Client: A phenylalanine in a loop rich in glycine and proline marks this site on an Actinomycetota TIGR03086 family protein.

The target is: MSTNLRLYTSAVYAFEHVLKMAKPTAFSRKAPCAGWTGKDVYEHAAGNLAMIKSFAATGKGPKSTPKLGADPLGAWIKLRDQTLQVLDHAHVLESIAHDPFGPGFGPMTVDTLVGFMAADLVPHTWDMARTAKVDERLDSALVKHTLATWKALPDDVLRMPGMMAAAVKPVPGADAQTKMLNFLGRTV

The starting minibinder is: MTKEERDELLDEKERKQAKKARKFIKEYKEAKKNGEDKKELYKRAFEEGIPSMAIIAYIAELLNQ

Consultant: That is target F105, touched by binder helices 2 and 4. Residues numbered above 65 are the target's, and the rest are the binder's unless I say otherwise. All structures here are modeled, so every effect on binding is a prediction. Each variant is compared with the template, the best design so far.

Client: What does M53E+I55Y+I59Y do? In helix 4, M53 touches target F101, F116 and W150, I55 touches F105 and M160, and I59 touches V157.

Consultant: It is predicted to bind far worse, with no reliable placement on the target. A charge among aromatic rings and two bulkier side chains could each be responsible.

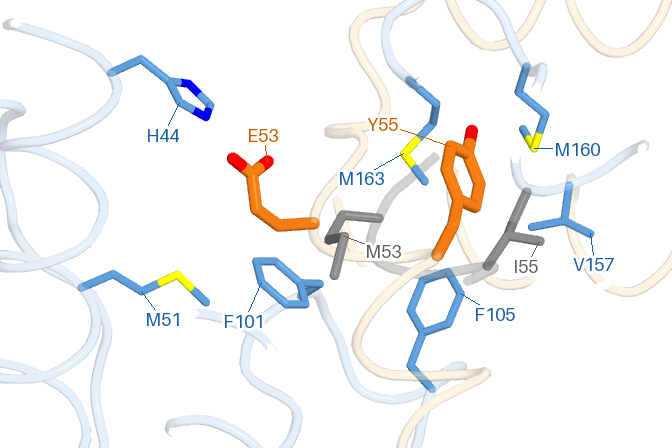
I55Y and M53E near target F101, F105 and M160, with old side chains gray, new ones orange and target residues blue. Each close-up shows one of several predicted models, with close polar atoms joined by dashes; the text follows the consensus of the predictions, so the two can differ.

Client: And R6Y+I59V? R6 in helix 1 has no stable partner, while I59 rests on target V157.

Consultant: This comes out ahead in the prediction and becomes the template. Y6 hydrogen-bonds to D99, V59 touches P154 as well as V157, and binder Y42 gains a hydrogen bond to D156. Either a new anchor or a better hydrophobic fit may explain it.

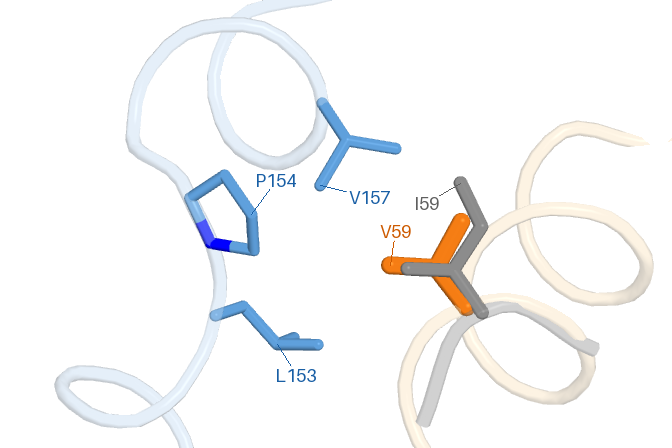
I59V beside target L153, P154 and V157.

Client: What about Y42I+S52F? Y42 in helix 3 bonds to target D156 and covers V157 and M160. S52 in helix 4 touches M160 and M163 and hydrogen-bonds to the P161 backbone.

Consultant: It underperforms badly in silico. Both hydrogen bonds disappear, and F52 retains only M163, perhaps because its ring is too large there.

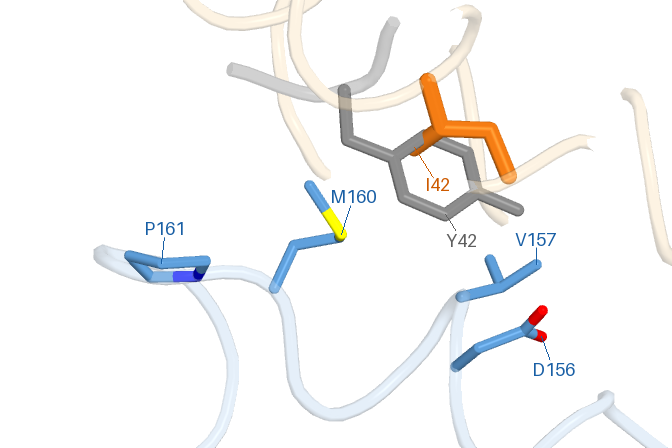
Y42I beside target D156, V157 and M160.

Client: How does A21F+S52P+A54G fare? A21 in helix 2 meets target G104 and F105, S52 bonds to P161, and A54 meets F101 and F105.

Consultant: It is predicted to bind better, and all three substitutions carry forward. P52 nestles against M160, G162 and M163, F21 keeps alanine's partners, and G54 makes little contact. Proline may suit the start of helix 4 despite losing the hydrogen bond, though its effect isn't isolated.

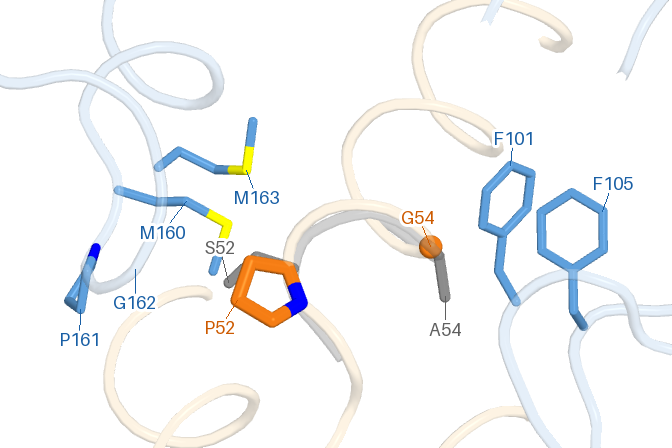
S52P and A54G with target F101, F105, M160 and M163.

Client: Y42A+P52V changes the tyrosine bonded to target D156 and that proline against G162. What follows?

Consultant: The variant falls far behind in the prediction. A42 only grazes V157 and M160, while V52 keeps the methionines but loses G162. Removing the tyrosine probably leaves this patch poorly covered.

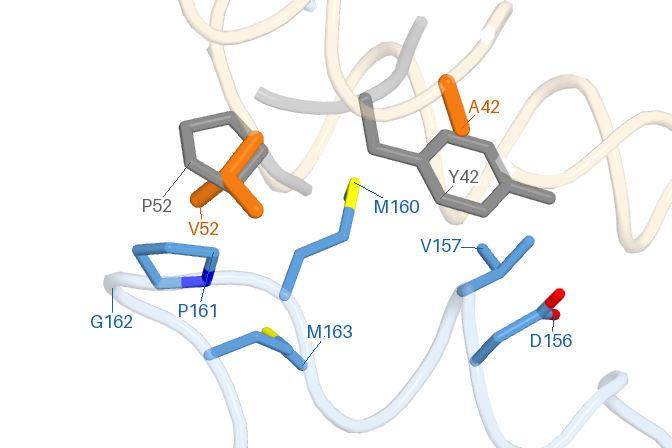
P52V and Y42A near target D156, V157, M160 and G162.

Client: And Y42F+M53D? Y42 bonds to target D156, while M53 lies against F101, D120 and W150.

Consultant: The pair is predicted to be deleterious. F42 preserves the packing without the hydrogen bond, and D53 keeps only F101. The missing hydroxyl may matter, as may a short acid in largely nonpolar surroundings.

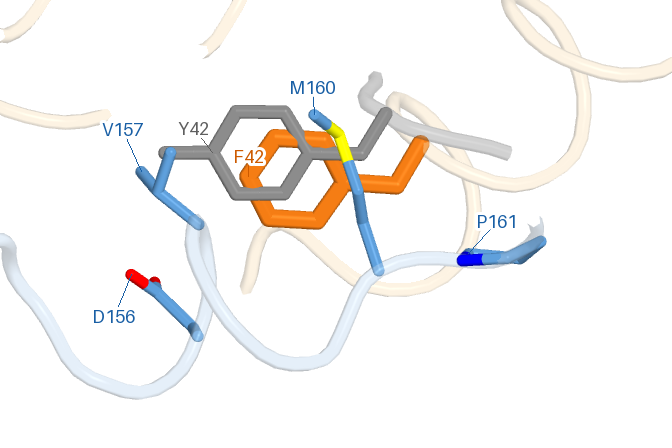
Y42F beside target D156, V157 and M160.

Client: What of K3Q+D11S? Neither K3 in helix 1 nor D11 in the following loop holds a target contact.

Consultant: It outperforms the template in silico and replaces it. Q3 hydrogen-bonds to H98 and D99 and lies against G106 and P107, while the binder's M1 backbone also bonds to H98. S11 finds no partner, so glutamine's amide is the likelier contributor.

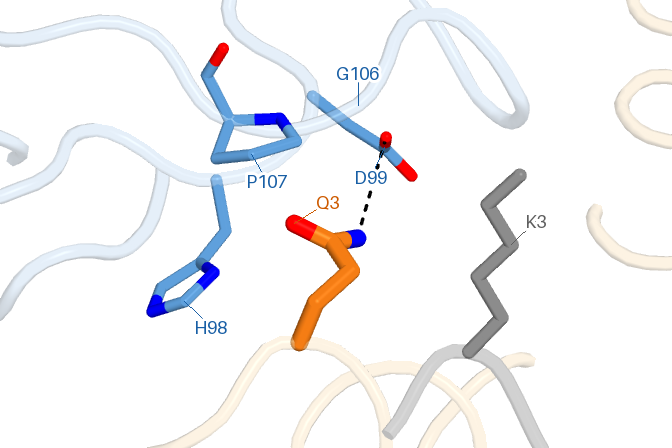
K3Q with target H98, D99, G106 and P107, the old binder overlaid on the new pose.

Client: How about F46H+I56V? F46 in helix 3 covers target P161 and G162, and I56 in helix 4 touches W150, L153, V157 and M163.

Consultant: It is predicted to be neutral, so the template stays. H46 gives up G162 and V56 gives up L153, suggesting that those contacts are dispensable.

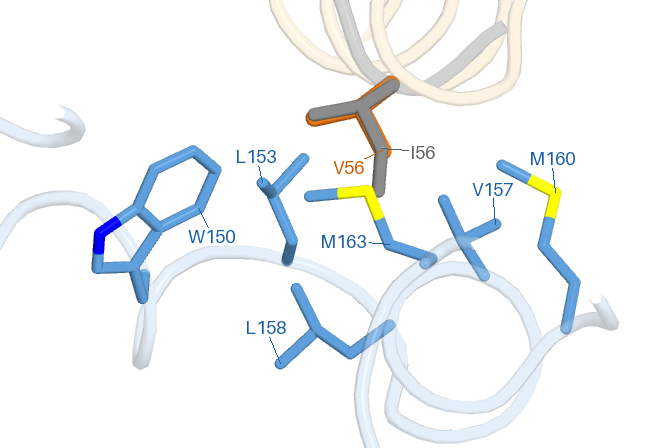
I56V among target W150, L153, V157 and M163.

Client: And E14R+Y42E? E14 in helix 2 touches target P103, and Y42 sits on D156, V157 and M160.

Consultant: Predicted binding is far worse, and no dependable complex emerges. Glutamate may repel D156 while sacrificing the ring's packing, but there are no contacts to confirm that.

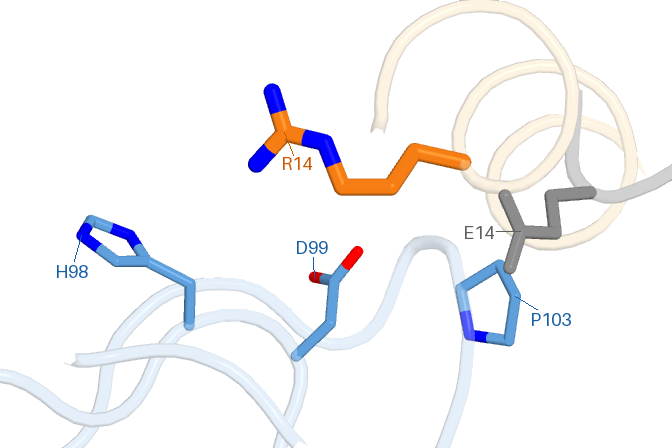
E14R near target H98, D99 and P103, the variant overlaid on the earlier design's pose.

Client: What happens with F46W+P51Y? F46 rests on target P161 and G162, and P51, in the loop before helix 4, just brushes F101.

Consultant: This one comes out behind in the prediction. W46 keeps both partners and Y51 reaches F101, so these contacts don't explain it. Binder M53 does lose F116, and proline may have helped shape the loop.

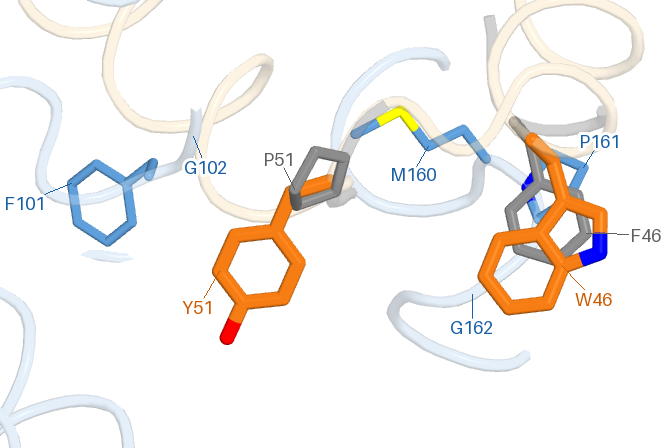
F46W and P51Y with target F101, P161 and G162.

Client: And I25H+I55W? I25 in helix 2 skims target G104, and I55 leans on M160.

Consultant: It is predicted to be strongly deleterious. Neither new residue keeps a stable contact, and binder M53 and L63 lose F116 and P154, respectively. Tryptophan's bulk may unseat helix 4.

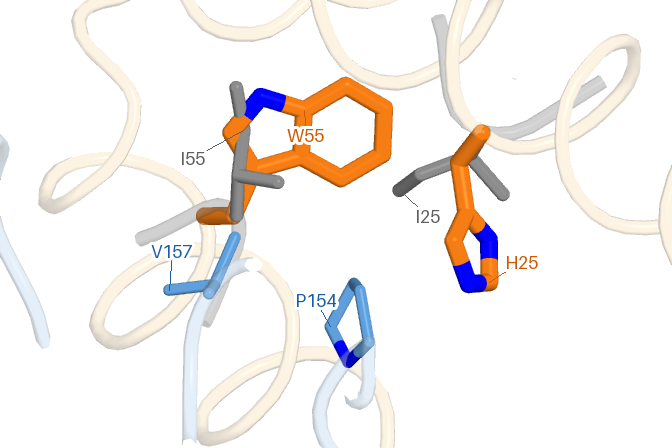
I55W and I25H with target P154 and V157, the old binder overlaid on the new pose.

Client: Where does F21A+F46H+I56V land? F21 meets target G104 and F105, F46 covers P161 and G162, and I56 touches W150, L153, V157 and M163.

Consultant: It comes out about level in the prediction, leaving the template unchanged. A21 keeps both partners, H46 keeps P161, and V56 retains only M163. Since F46H+I56V is also neutral, the ring at 21 seems dispensable, perhaps because binder I25 and I50 regain F105 without it.

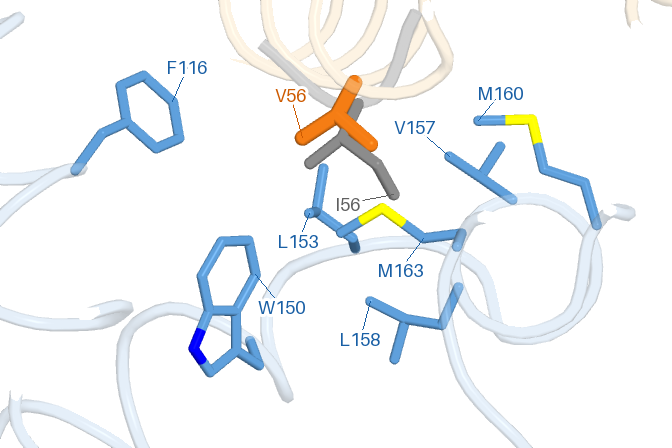
I56V near target W150, L153, V157 and M163.

Client: What about A18L+K43Y? A18 in helix 2 sits against target P103, while K43 in helix 3 hardly reaches P161.

Consultant: In silico, it underperforms by a wide margin. L18 still touches P103 and Y43 remains peripheral, but Q3 loses its bond to H98 and I56 loses W150. The bulkier residues may shift the whole binder.

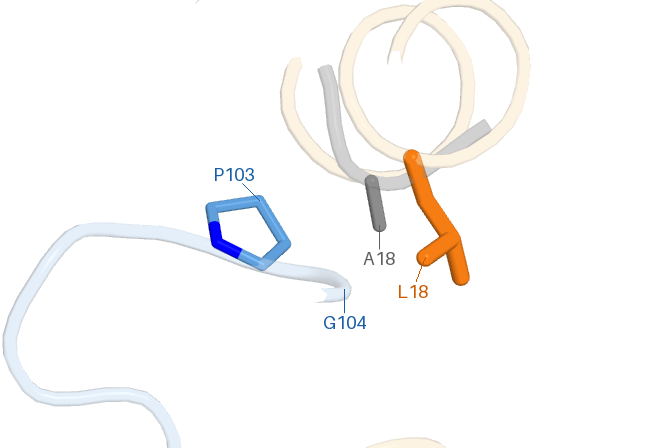
A18L beside target P103 and G104.

Client: How does F21I+V59E compare? F21 contacts target G104 and F105, and V59 contacts P154 and V157.

Consultant: It is predicted to bind worse, although I21 spans G102 through F105. E59 trades V157 for L153, and placing a carboxylate against this nonpolar patch is plausibly costly.

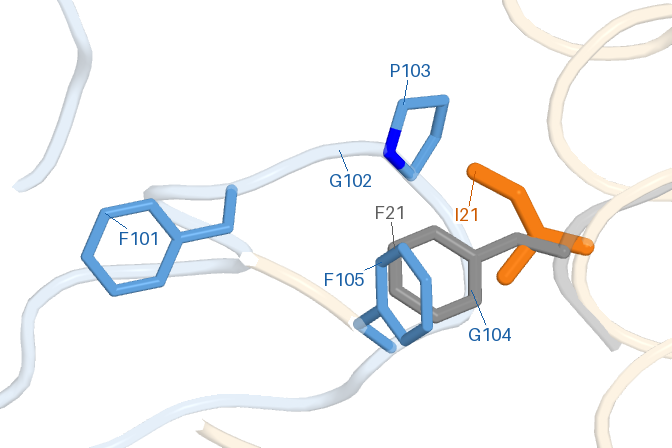
F21I beside target G102, P103, G104 and F105.

Client: And L10K+R22K? Loop residue L10 only grazes target D99, as R22 in helix 2 does G104.

Consultant: The prediction puts it behind. Neither lysine settles on the target, and binder M1 and Q3 lose their bonds to H98, suggesting an indirect disturbance of helix 1.

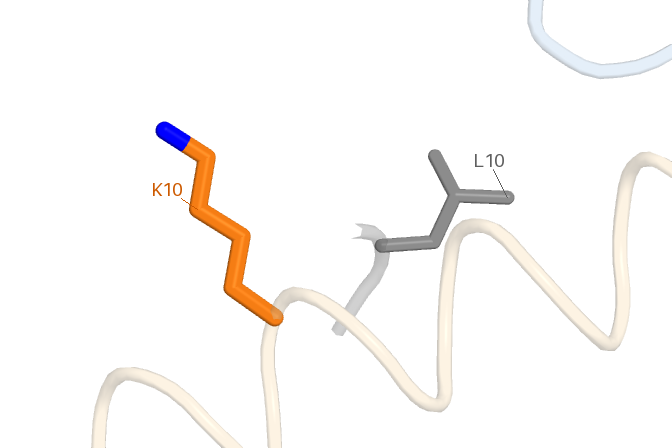
L10K with the old binder overlaid on the new pose and no target residue close enough to draw.

Client: What does Y6N+R22T+M53F do? Y6 touches the target's K60, H98 and D99, R22 skims G104, and M53 meets F101, F116 and W150.

Consultant: It underperforms in silico. F53 adds M117, D120 and M163, but N6 and T22 have no stable partners, and the bonds to H98 vanish. Loosening helix 1 may outweigh the added packing, or phenylalanine may crowd the site.

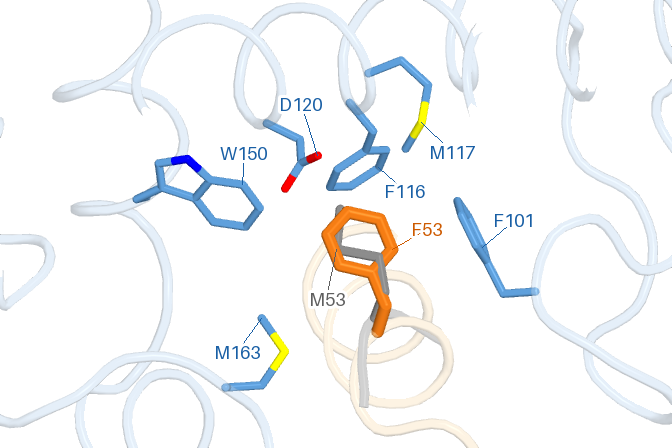
M53F among target F101, F116, M117, D120, W150 and M163.

Client: Which design leads overall?

Consultant: The one carrying K3Q+R6Y+D11S+A21F+S52P+A54G+I59V. It is predicted to bind far better than the start, with a confidently modeled interface.

Its sequence is: MTQEEYDELLSEKERKQAKKFRKFIKEYKEAKKNGEDKKELYKRAFEEGIPPMGIIAYVAELLNQ

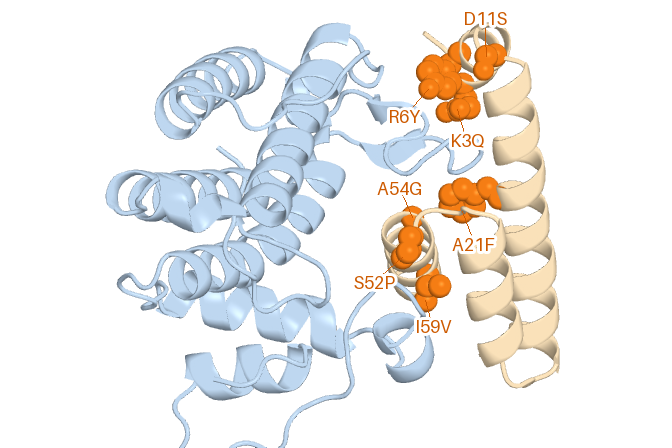
The final complex, with the target pale blue, the binder pale orange and side chains that differ from the start as orange spheres.

Client: So what does this target want from a binder?

Consultant: The predictions favor a hydrophobic helix 4: proline at 52 against target M160 and M163, methionine at 53 among F101, F116 and W150, and modest aliphatic side chains at 55, 56 and 59. Tyrosine at 42 offers both a ring for V157 and M160 and a hydroxyl for D156. Binder Q3 and Y6 engage H98 and D99, while A18 and F21 cover P103 through F105. Positions 21 and 46 allow some latitude.

The predictions disfavor acids at 42, 53 or 59, bulky replacements at 18, 52 or 55, and changes that pull helix 1 off H98. Because the substitutions come in groups, each single-position preference remains an inference.